How does a binder grip a greasy surface studded with charges? The target, an HPt domain-containing protein from Agreia, presents helices on which phenylalanine, leucine, valine and methionine lie among arginines and acidic side chains. A partner has to cover the hydrocarbon while leaving those charges either paired or in water. The binder here is a nanobody. All structures are predicted, and every binding outcome is computed from them rather than measured.

Target sequence: MSRLLDEDALHDLLTSVGRDEGARSRFARDFVSLWETRVRRLTNALDRRDAEETHVVLLSIRSSSRMIGAQVIEATASLMHSSLERQDFEGCARHLSRLEQVGQETCVELDVRFGLTSTA

Starting nanobody: EVQLVESGGGVVQPGRSLRLSCAASGFTISSYSFHWVRQAPGKGLEWIGNIKKDGSPYYNPSLKSLVTISRDDSTNTLYLQMNSLRAEDTAIYYCARDADPDSDYLYIIMFDSWGKGTLVTVSS

Here is the predicted structure of the unmutated complex.
């Protein structure tokens, strides 16, 4: 897999807590299915300068991306969260296009890697 | 309306113990699972563990000997007990409600609500 995904991260965590191999595929499906909704929530929260909602959505994105090994999503969301901590909504919003792009690319790779081709 | 508020953070000396609380409001915790997560300065998020609605806890293997997660449904509160604290335990600690309370998959960490965090500083 590419530099977008650390394939070993999810496997290592699931092995450590005794979960089966199928769990990786189910987590990947949930991640992909929620991606557009999370980006929409984030975009709306930034448009309203809603710091509390922005904080919540960024934590959700950071935590799930770390667990699935989506390294570039996690890094981008972390930069956005740092800007929010400085109350810099403009700086946070400047990363949104990159987050959308790397998120879409990562979801495509997850679809291919885990056979999540039920979108059609 | 749904709110999670962490408390109990502060400055503690190495080797001491500390119990953090997470008070929930706007919902009853009885049907949900919860997670504790932390972020050390300059580091990424680290999952500490969770507690299922039936009270069964699960822990990050690297932290299992140092932490205990519990819940008290009668006071609508989650707890994180930390023992033998070290400088590397300095972090902001968050509690979060799992988005899928009926999932049998611990790996599905679909957090939908987060607290603002409580800072723990371990310093001599």
């Amino acid at each position: 897999m590419s530099r977008l995904l650390d394939e070993d991260a999810l496997h290592d965590l699931l092995t450590s807590v005794g979960r089966d191999e199928g769990a990786r595929s189910r987590f990947a499906r949930d991640f992909v299915s929620l991606w557009e909704t999370r980006v929409r929530r984030l975009t709306n929260a930034l448009d309203r300068r809603d710091a509390e909602e922005t904080h919540v959505v960024l934590l959700s994105i950071r935590s799930s991306s770390r667990m699935i090994g989506a390294q570039v999503i996690e890094a981008t969301a972390s930069l956005m969260h740092s800007s929010l901590e400085r109350q810099d909504f403009e700086g946070c919003a400047r990363h949104l296009s990159r987050l959308e792009q790397v998120g879409q690319e990562t979801c495509v790779e997850l679809d291919v890697r885990f056979g999540l081709t039920s979108t059609a | 309306e749904v709110q999670l508020v962490e408390s109990g953070g502060g400055v503690v000396q190495p080797g001491r113990s500390l119990r953090l609380s997470c008070a929930a409001s706007g919902f009853t915790i009885s049907s949900y699972s919860f997670h504790w997560v932390r972020q050390a300065p300059g580091k990424g998020l680290e999952w500490i563990g969770n507690i299922k609605k039936d009270g069964s806890p699960y822990y990050n293997p690297s932290l299992k000997s140092l932490v205990t997660i519990s819940r008290d449904d009668s006071t609508n509160t989650l707890y994180l007990q930390m023992n033998s604290l070290r400088a590397e335990d300095t972090a902001i600690y968050y509690c979060a409600r799992d988005a899928d309370p009926d999932s049998d998959y611990l790996y599905i960490i679909m957090f939908d609500s987060w607290g603002k965090g409580t800072l723990v500083t371990v310093s001599s």

Residues are numbered sequentially along each chain, not by an antibody scheme. At the start, the nanobody's framework residues Leu45, Tyr94 and Trp114 gather around target Leu59, while its CDR3 loop reaches target Arg26, Asp30 and Met67. Each design is built on, and compared with, the best so far: the incumbent.

Is lysine in place of Leu106 a gain-of-affinity substitution?

Prediction: No, it is expected to reduce affinity. This CDR3 leucine has no steady contact with the target, yet with lysine the binder cannot be placed confidently. The contacts do not explain the loss.

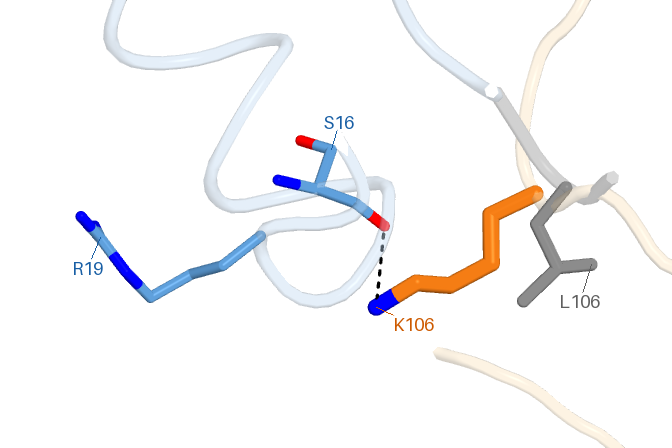
Lysine in place of Leu106 near target Ser16 and Arg19, with the old side chain gray, the new one orange and target residues blue. Each close-up shows one of several predicted models, with close polar atoms joined by dashes; only those that persist from model to model count as bonds in the text.

Is binding enhanced by lysine in place of Tyr105, leucine in place of Ile109 and leucine in place of Asp112?

Prediction: No, modelled binding is greatly diminished. In the incumbent's CDR3, Tyr105 rests against target Arg26, Ile109 meets target Met67, and Asp112 grazes target Val56. The variant has no reliable docked arrangement, and no single substitution can be blamed.

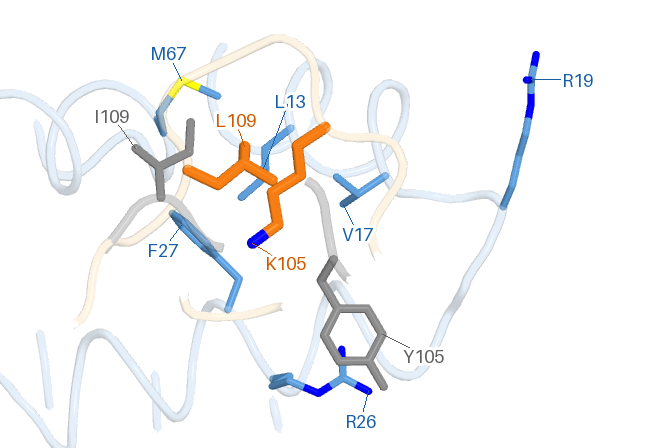
Leucine in place of Ile109 and lysine in place of Tyr105, with target Arg26, Phe27 and Met67.

Is valine in place of Tyr107 worth making?

Prediction: Probably not; binding is predicted to fall. The CDR3 tyrosine lies against target Ala23 and Arg26 and hydrogen-bonds to the arginine. Valine, shorter and without a hydroxyl, keeps no regular contact.

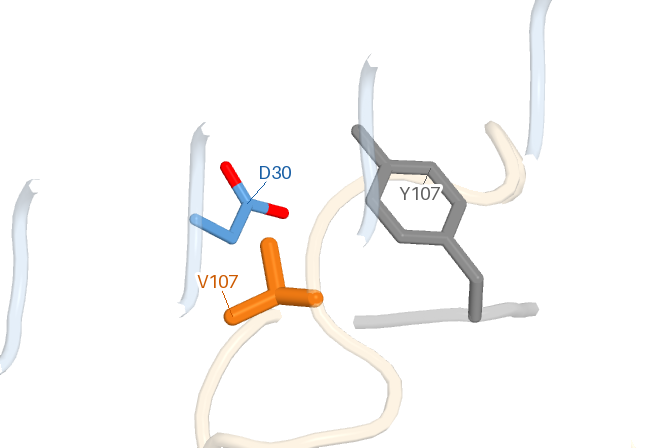
Valine in place of Tyr107 near target Asp30, with the old binder laid onto the new pose.

Would histidine in place of Tyr105 be preferred over the incumbent?

Prediction: No; neither is computed to bind better. The smaller ring gives up the tyrosine's packing against target Arg26, which suggests that this contact contributes little.

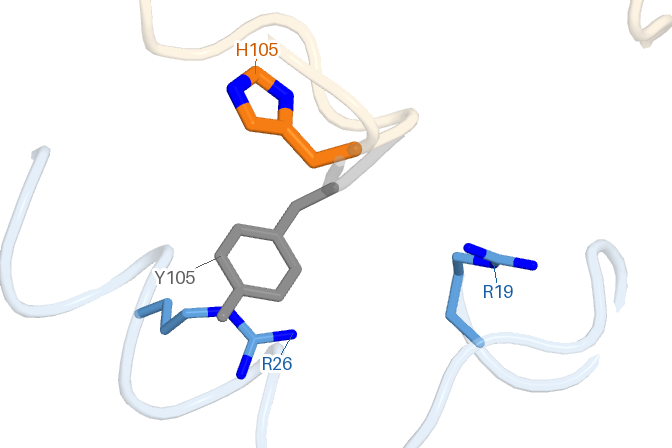
Histidine in place of Tyr105, with target Arg19 and Arg26.

True or false: isoleucine in place of Tyr107 would cost the nanobody some binding?

Prediction: False; predicted binding is retained, and the incumbent stays. Contacts with target Ala23 and Arg26 disappear, as does a hydrogen bond from the binder's Gly115 backbone to target His55. Valine gives up the same tyrosine contacts and fares worse, so their loss alone cannot explain its result.

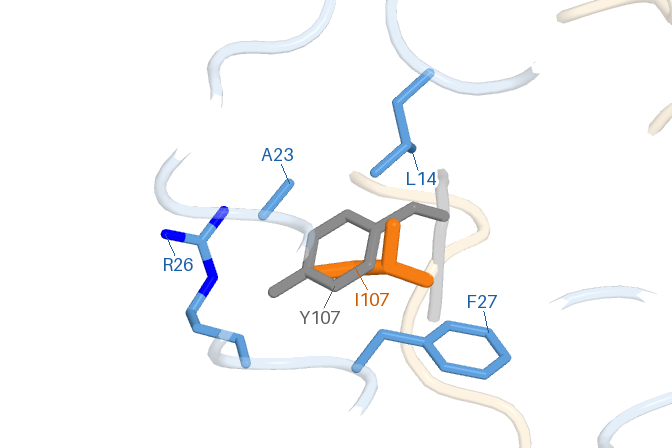
Isoleucine in place of Tyr107, with target Leu14, Ala23, Arg26 and Phe27.

What is the binding verdict on glycine in place of Ile108?

Prediction: Favorable, with stronger modelled binding, so Gly108 is carried forward. Isoleucine only brushes target Phe27 and Asp30, and glycine only brushes target Phe27 and Met67. Removing the side chain may let CDR3 settle differently: in the new incumbent, binder Ile109 nestles among target Phe27, Asp30, Phe31 and Ser64, and its backbone hydrogen-bonds to target Arg38.

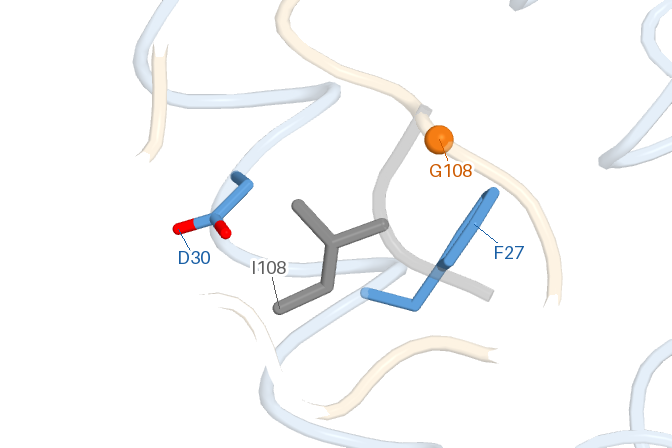
Glycine in place of Ile108, with target Phe27 and Asp30.

Does alanine in place of Ile109 bring a gain in affinity?

Prediction: No, computed affinity is about the same, and isoleucine stays. Alanine loses target Phe31 and Ser64 but still meets Phe27 and Asp30 and keeps the backbone bond to Arg38. Those contacts may suffice in this version of the loop.

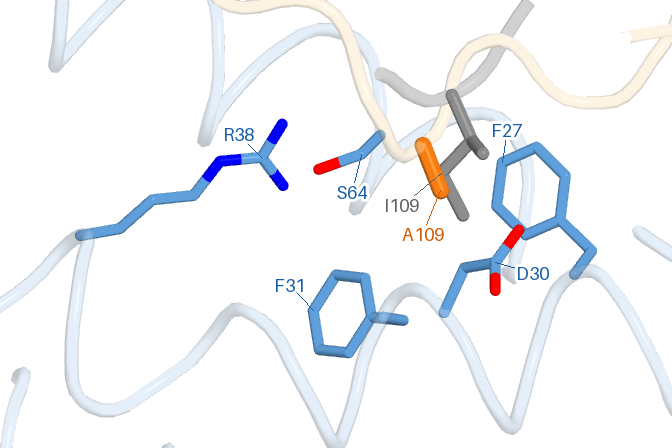
Alanine in place of Ile109, with target Phe27, Asp30, Phe31, Arg38 and Ser64.

Is binding enhanced by arginine in place of Tyr107?

Prediction: No, it is predicted to diminish. The tyrosine now leans on target Met67, whereas arginine finds no lasting partner. A charged group is plausibly a poor neighbor for that nonpolar side chain.

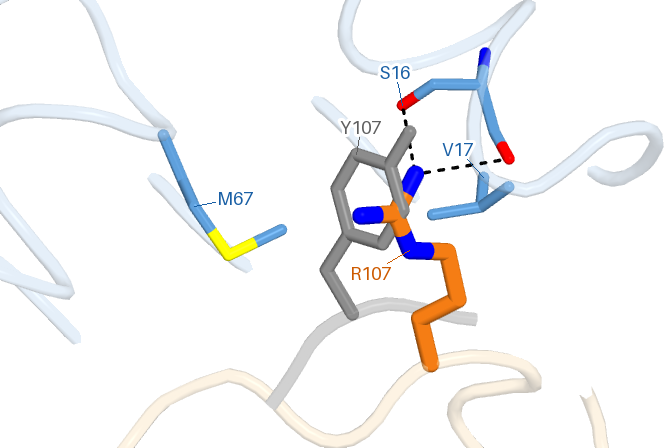
Arginine in place of Tyr107, with target Ser16, Val17 and Met67.

Would aspartate in place of Gly108 be worth it?

Prediction: Probably not; weaker binding is expected. Aspartate just reaches target Leu34, and the binder shifts, parting its Tyr105 from target Arg26 and its Phe111 from target Ser63. The carboxylate may disturb how the loop sits without earning a salt bridge in return.

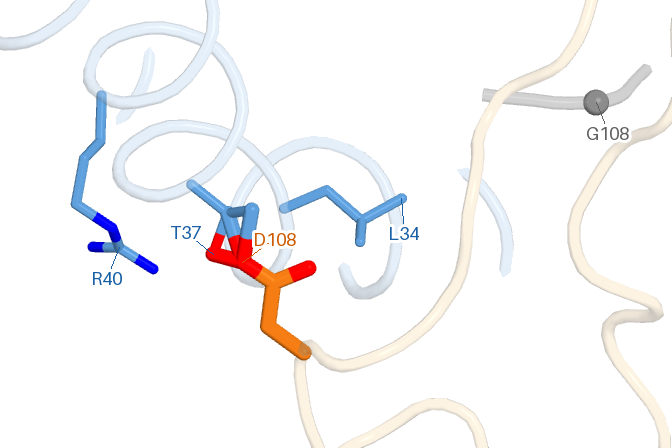
Aspartate in place of Gly108 near target Leu34, Thr37 and Arg40, with the old binder laid onto the new pose.

Would a design with lysine in place of Asp100, arginine in place of Tyr107 and valine in place of Ile109 be preferred?

Prediction: No, the incumbent is modelled to bind better. In CDR3, Lys100 turns a like-charge encounter with target Asp30 into a salt bridge. However, Arg107 only skims the surface around target Met67, Val109 keeps just target Phe27, and binder Tyr105 leaves target Arg26. The losses seem to outweigh the new charge pair, though this design cannot separate their effects.

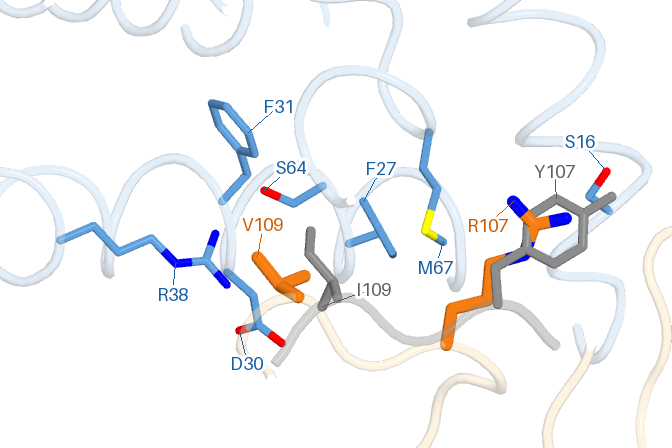
Arginine in place of Tyr107 and valine in place of Ile109, with target Phe27, Asp30, Arg38 and Met67.

True or false: leucine in place of Ile109 would sacrifice some binding?

Prediction: False; computed binding holds level, and the incumbent remains. Leucine retains packing only with target Phe27 and loses the backbone bond to target Arg38. The contacts leave it unclear why this costs so little.

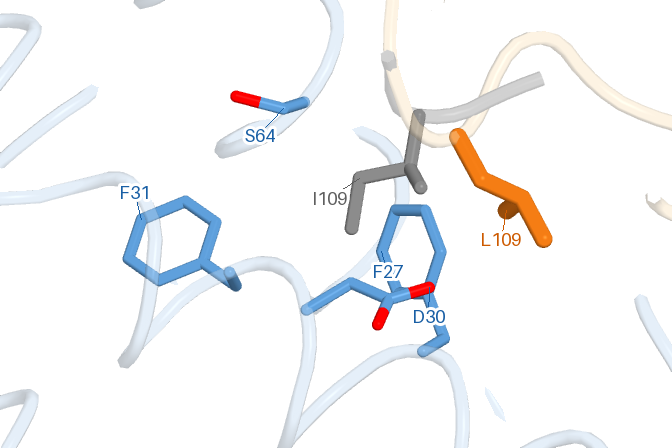
Leucine in place of Ile109, with target Phe27, Asp30, Phe31 and Ser64.

What is the verdict on methionine in place of the binder's Phe34?

Prediction: Favorable; stronger binding is expected, and Met34 joins the incumbent. Neither side chain at this CDR1 position makes steady contact with the target. Flexible methionine might alter packing within the nanobody, but the interface contacts offer no explanation.

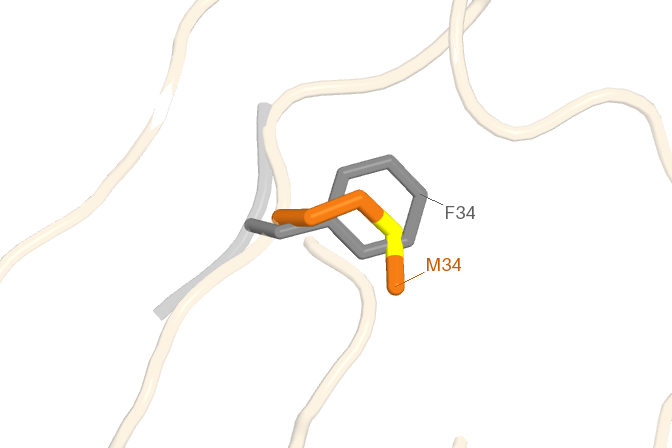
Methionine in place of Phe34, with no target residue close enough to draw.

Is arginine in place of Ser113 a gain-of-affinity substitution?

Prediction: No, predicted affinity drops. The small serine at the end of CDR3 lightly touches target Val56. Arginine brings a positive charge close to target Arg41, making repulsion a likely cause.

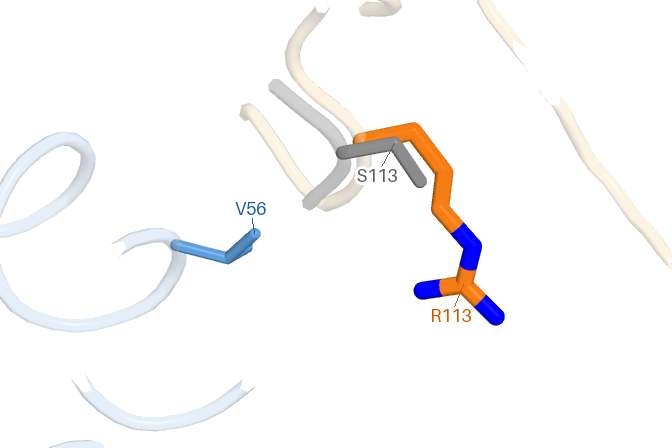
Arginine in place of Ser113, with target Val56.

Does methionine in place of Tyr105 enhance binding?

Prediction: No, modelled binding is essentially unaltered, and tyrosine stays. Its ring now lies against target Arg26 and Phe27, with hydrogen bonds to target Asp30 and the Arg26 backbone. Methionine merely grazes that arginine. Perhaps these bonds offer little over bonds to water.

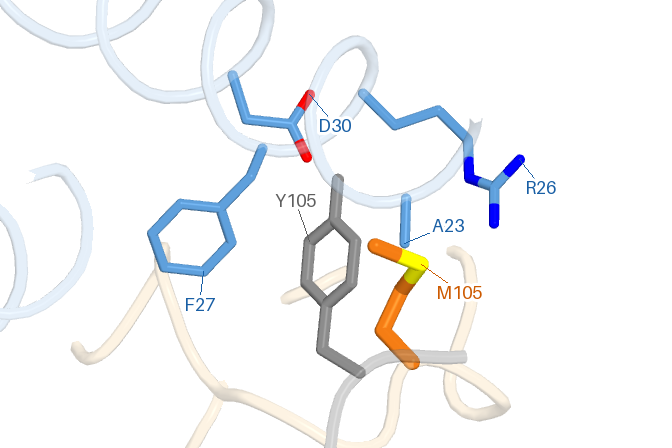
Methionine in place of Tyr105, with target Ala23, Arg26, Phe27 and Asp30.

Is histidine in place of Asp112 worthwhile?

Prediction: Probably not; binding is predicted to fall sharply. The aspartate makes only glancing contact with target Arg41, Val56 and Ser60. Histidine gains a hydrogen bond to Arg41 but removes a negative charge, and attraction to that arginine may matter more than the added bond.

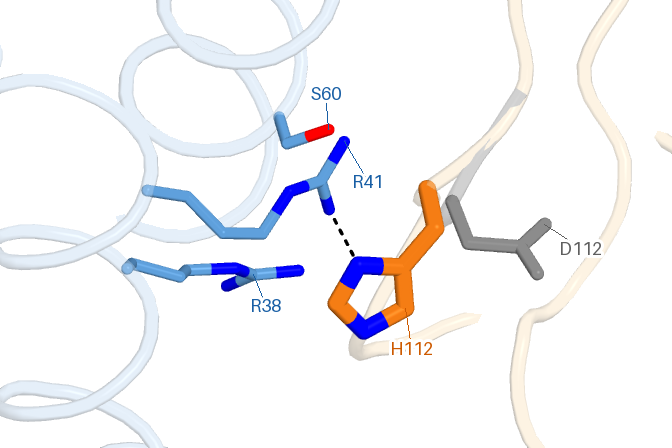
Histidine in place of Asp112, with target Arg38, Arg41 and Ser60.

Would leucine in place of Phe111 be preferred for engaging the target?

Prediction: Yes, it is computed to bind better and becomes the incumbent. This CDR3 residue keeps its backbone hydrogen bond to target Ser60 and gives up packing against target Ser63. Next door, binder Asp112 gains a backbone hydrogen bond to target Arg41, so the smaller side chain may let the main chain fit more closely.

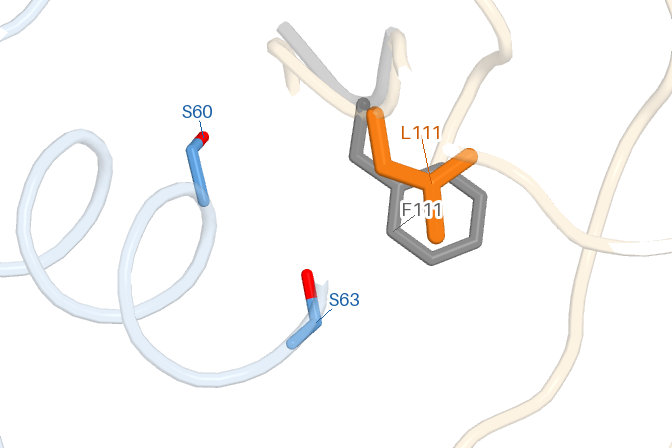
Leucine in place of Phe111, with target Ser60 and Ser63.

True or false: proline in place of Leu106, glycine in place of Tyr107 and glutamine in place of Gly108 would together cost some binding?

Prediction: False; the design gains predicted binding, and all three are kept. In the incumbent, Leu106 contacts target Val17 and Arg19, while Tyr107 covers target Leu13, Leu14, Val17, Phe27 and Met67 and hydrogen-bonds to the Leu13 backbone. Pro106 only brushes target Met67, and Gly107 skims target Phe27 and Met67.

Gln108, however, rests on that methionine, where glycine had no steady contact. Binder Ile109 reaches it too, while Tyr105 loses its hydrogen bond to target Asp30. Rigid proline beside flexible glycine may reshape the loop, but the credit belongs to the three substitutions together.

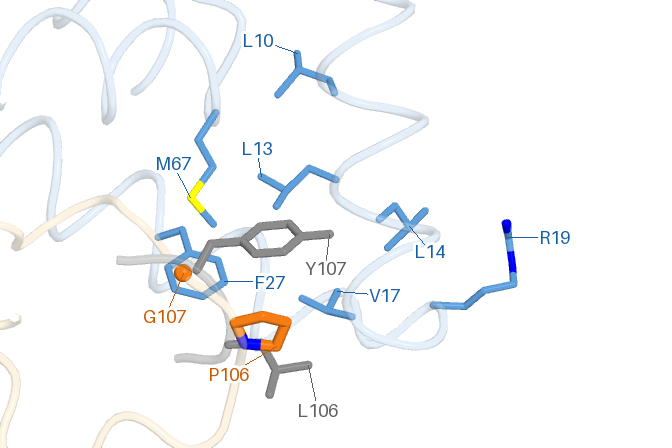
Glycine in place of Tyr107 and proline in place of Leu106, with target Leu13, Val17, Phe27 and Met67.

What is the binding verdict on alanine in place of Ile109 in this loop?

Prediction: Unfavorable, with weaker computed binding. Alanine keeps target Phe27 and the backbone bond to Arg38 but loses target Asp30, Phe31, Ser64 and Met67. A restored hydrogen bond between binder Tyr105 and target Asp30 does not make up the difference. Since the earlier loop tolerates alanine, this one appears to rely more on isoleucine's bulk.

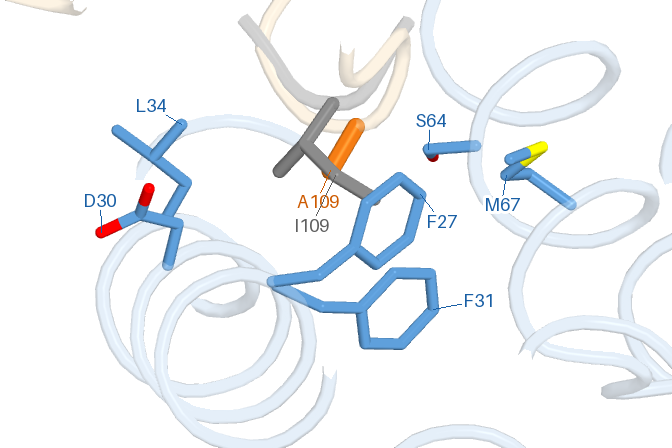
Alanine in place of Ile109, with target Phe27, Asp30, Phe31, Leu34, Ser64 and Met67.

The best design overall carries Met34, Pro106, Gly107, Gln108 and Leu111. It is predicted to bind far better than the start, and its interface is modelled with confidence.

Final nanobody: EVQLVESGGGVVQPGRSLRLSCAASGFTISSYSMHWVRQAPGKGLEWIGNIKKDGSPYYNPSLKSLVTISRDDSTNTLYLQMNSLRAEDTAIYYCARDADPDSDYPGQIMLDSWGKGTLVTVSS

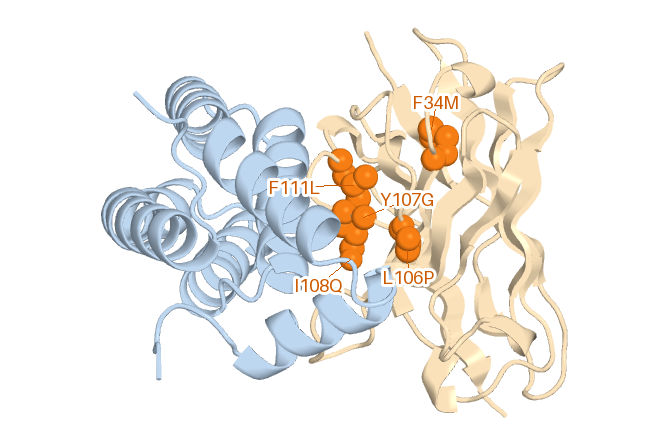
The whole final complex, with the target pale blue, the binder pale orange and side chains that differ from the start as orange spheres.

What, then, does this target want from a binder?

The predictions favor a hydrophobic grip edged with hydrogen bonds. In the framework, Leu45, Tyr94 and Trp114 surround target Leu59, Gln39 bonds to target Arg62, and Lys116 pairs with target Glu52, although no substitution tests these positions. In CDR3, they favor a bulky aliphatic residue at 109, where isoleucine spans target Phe27, Phe31 and Met67, with binder Met110 against target Leu34. Leucine is preferred to phenylalanine at 111, where the backbone bonds to target Ser60. Pro106, Gly107 and Gln108 are favored as a set, and Met34 helps without steady target contact.

The predictions argue against giving up the binder's Asp112 or placing arginine at 113, both near target Arg41. They also disfavor the charged residues tried at binder positions 106 to 108, while position 105 accepts histidine or methionine. More contacts need not mean better predicted binding, and a side chain that is dispensable in one loop can matter once its neighbors change.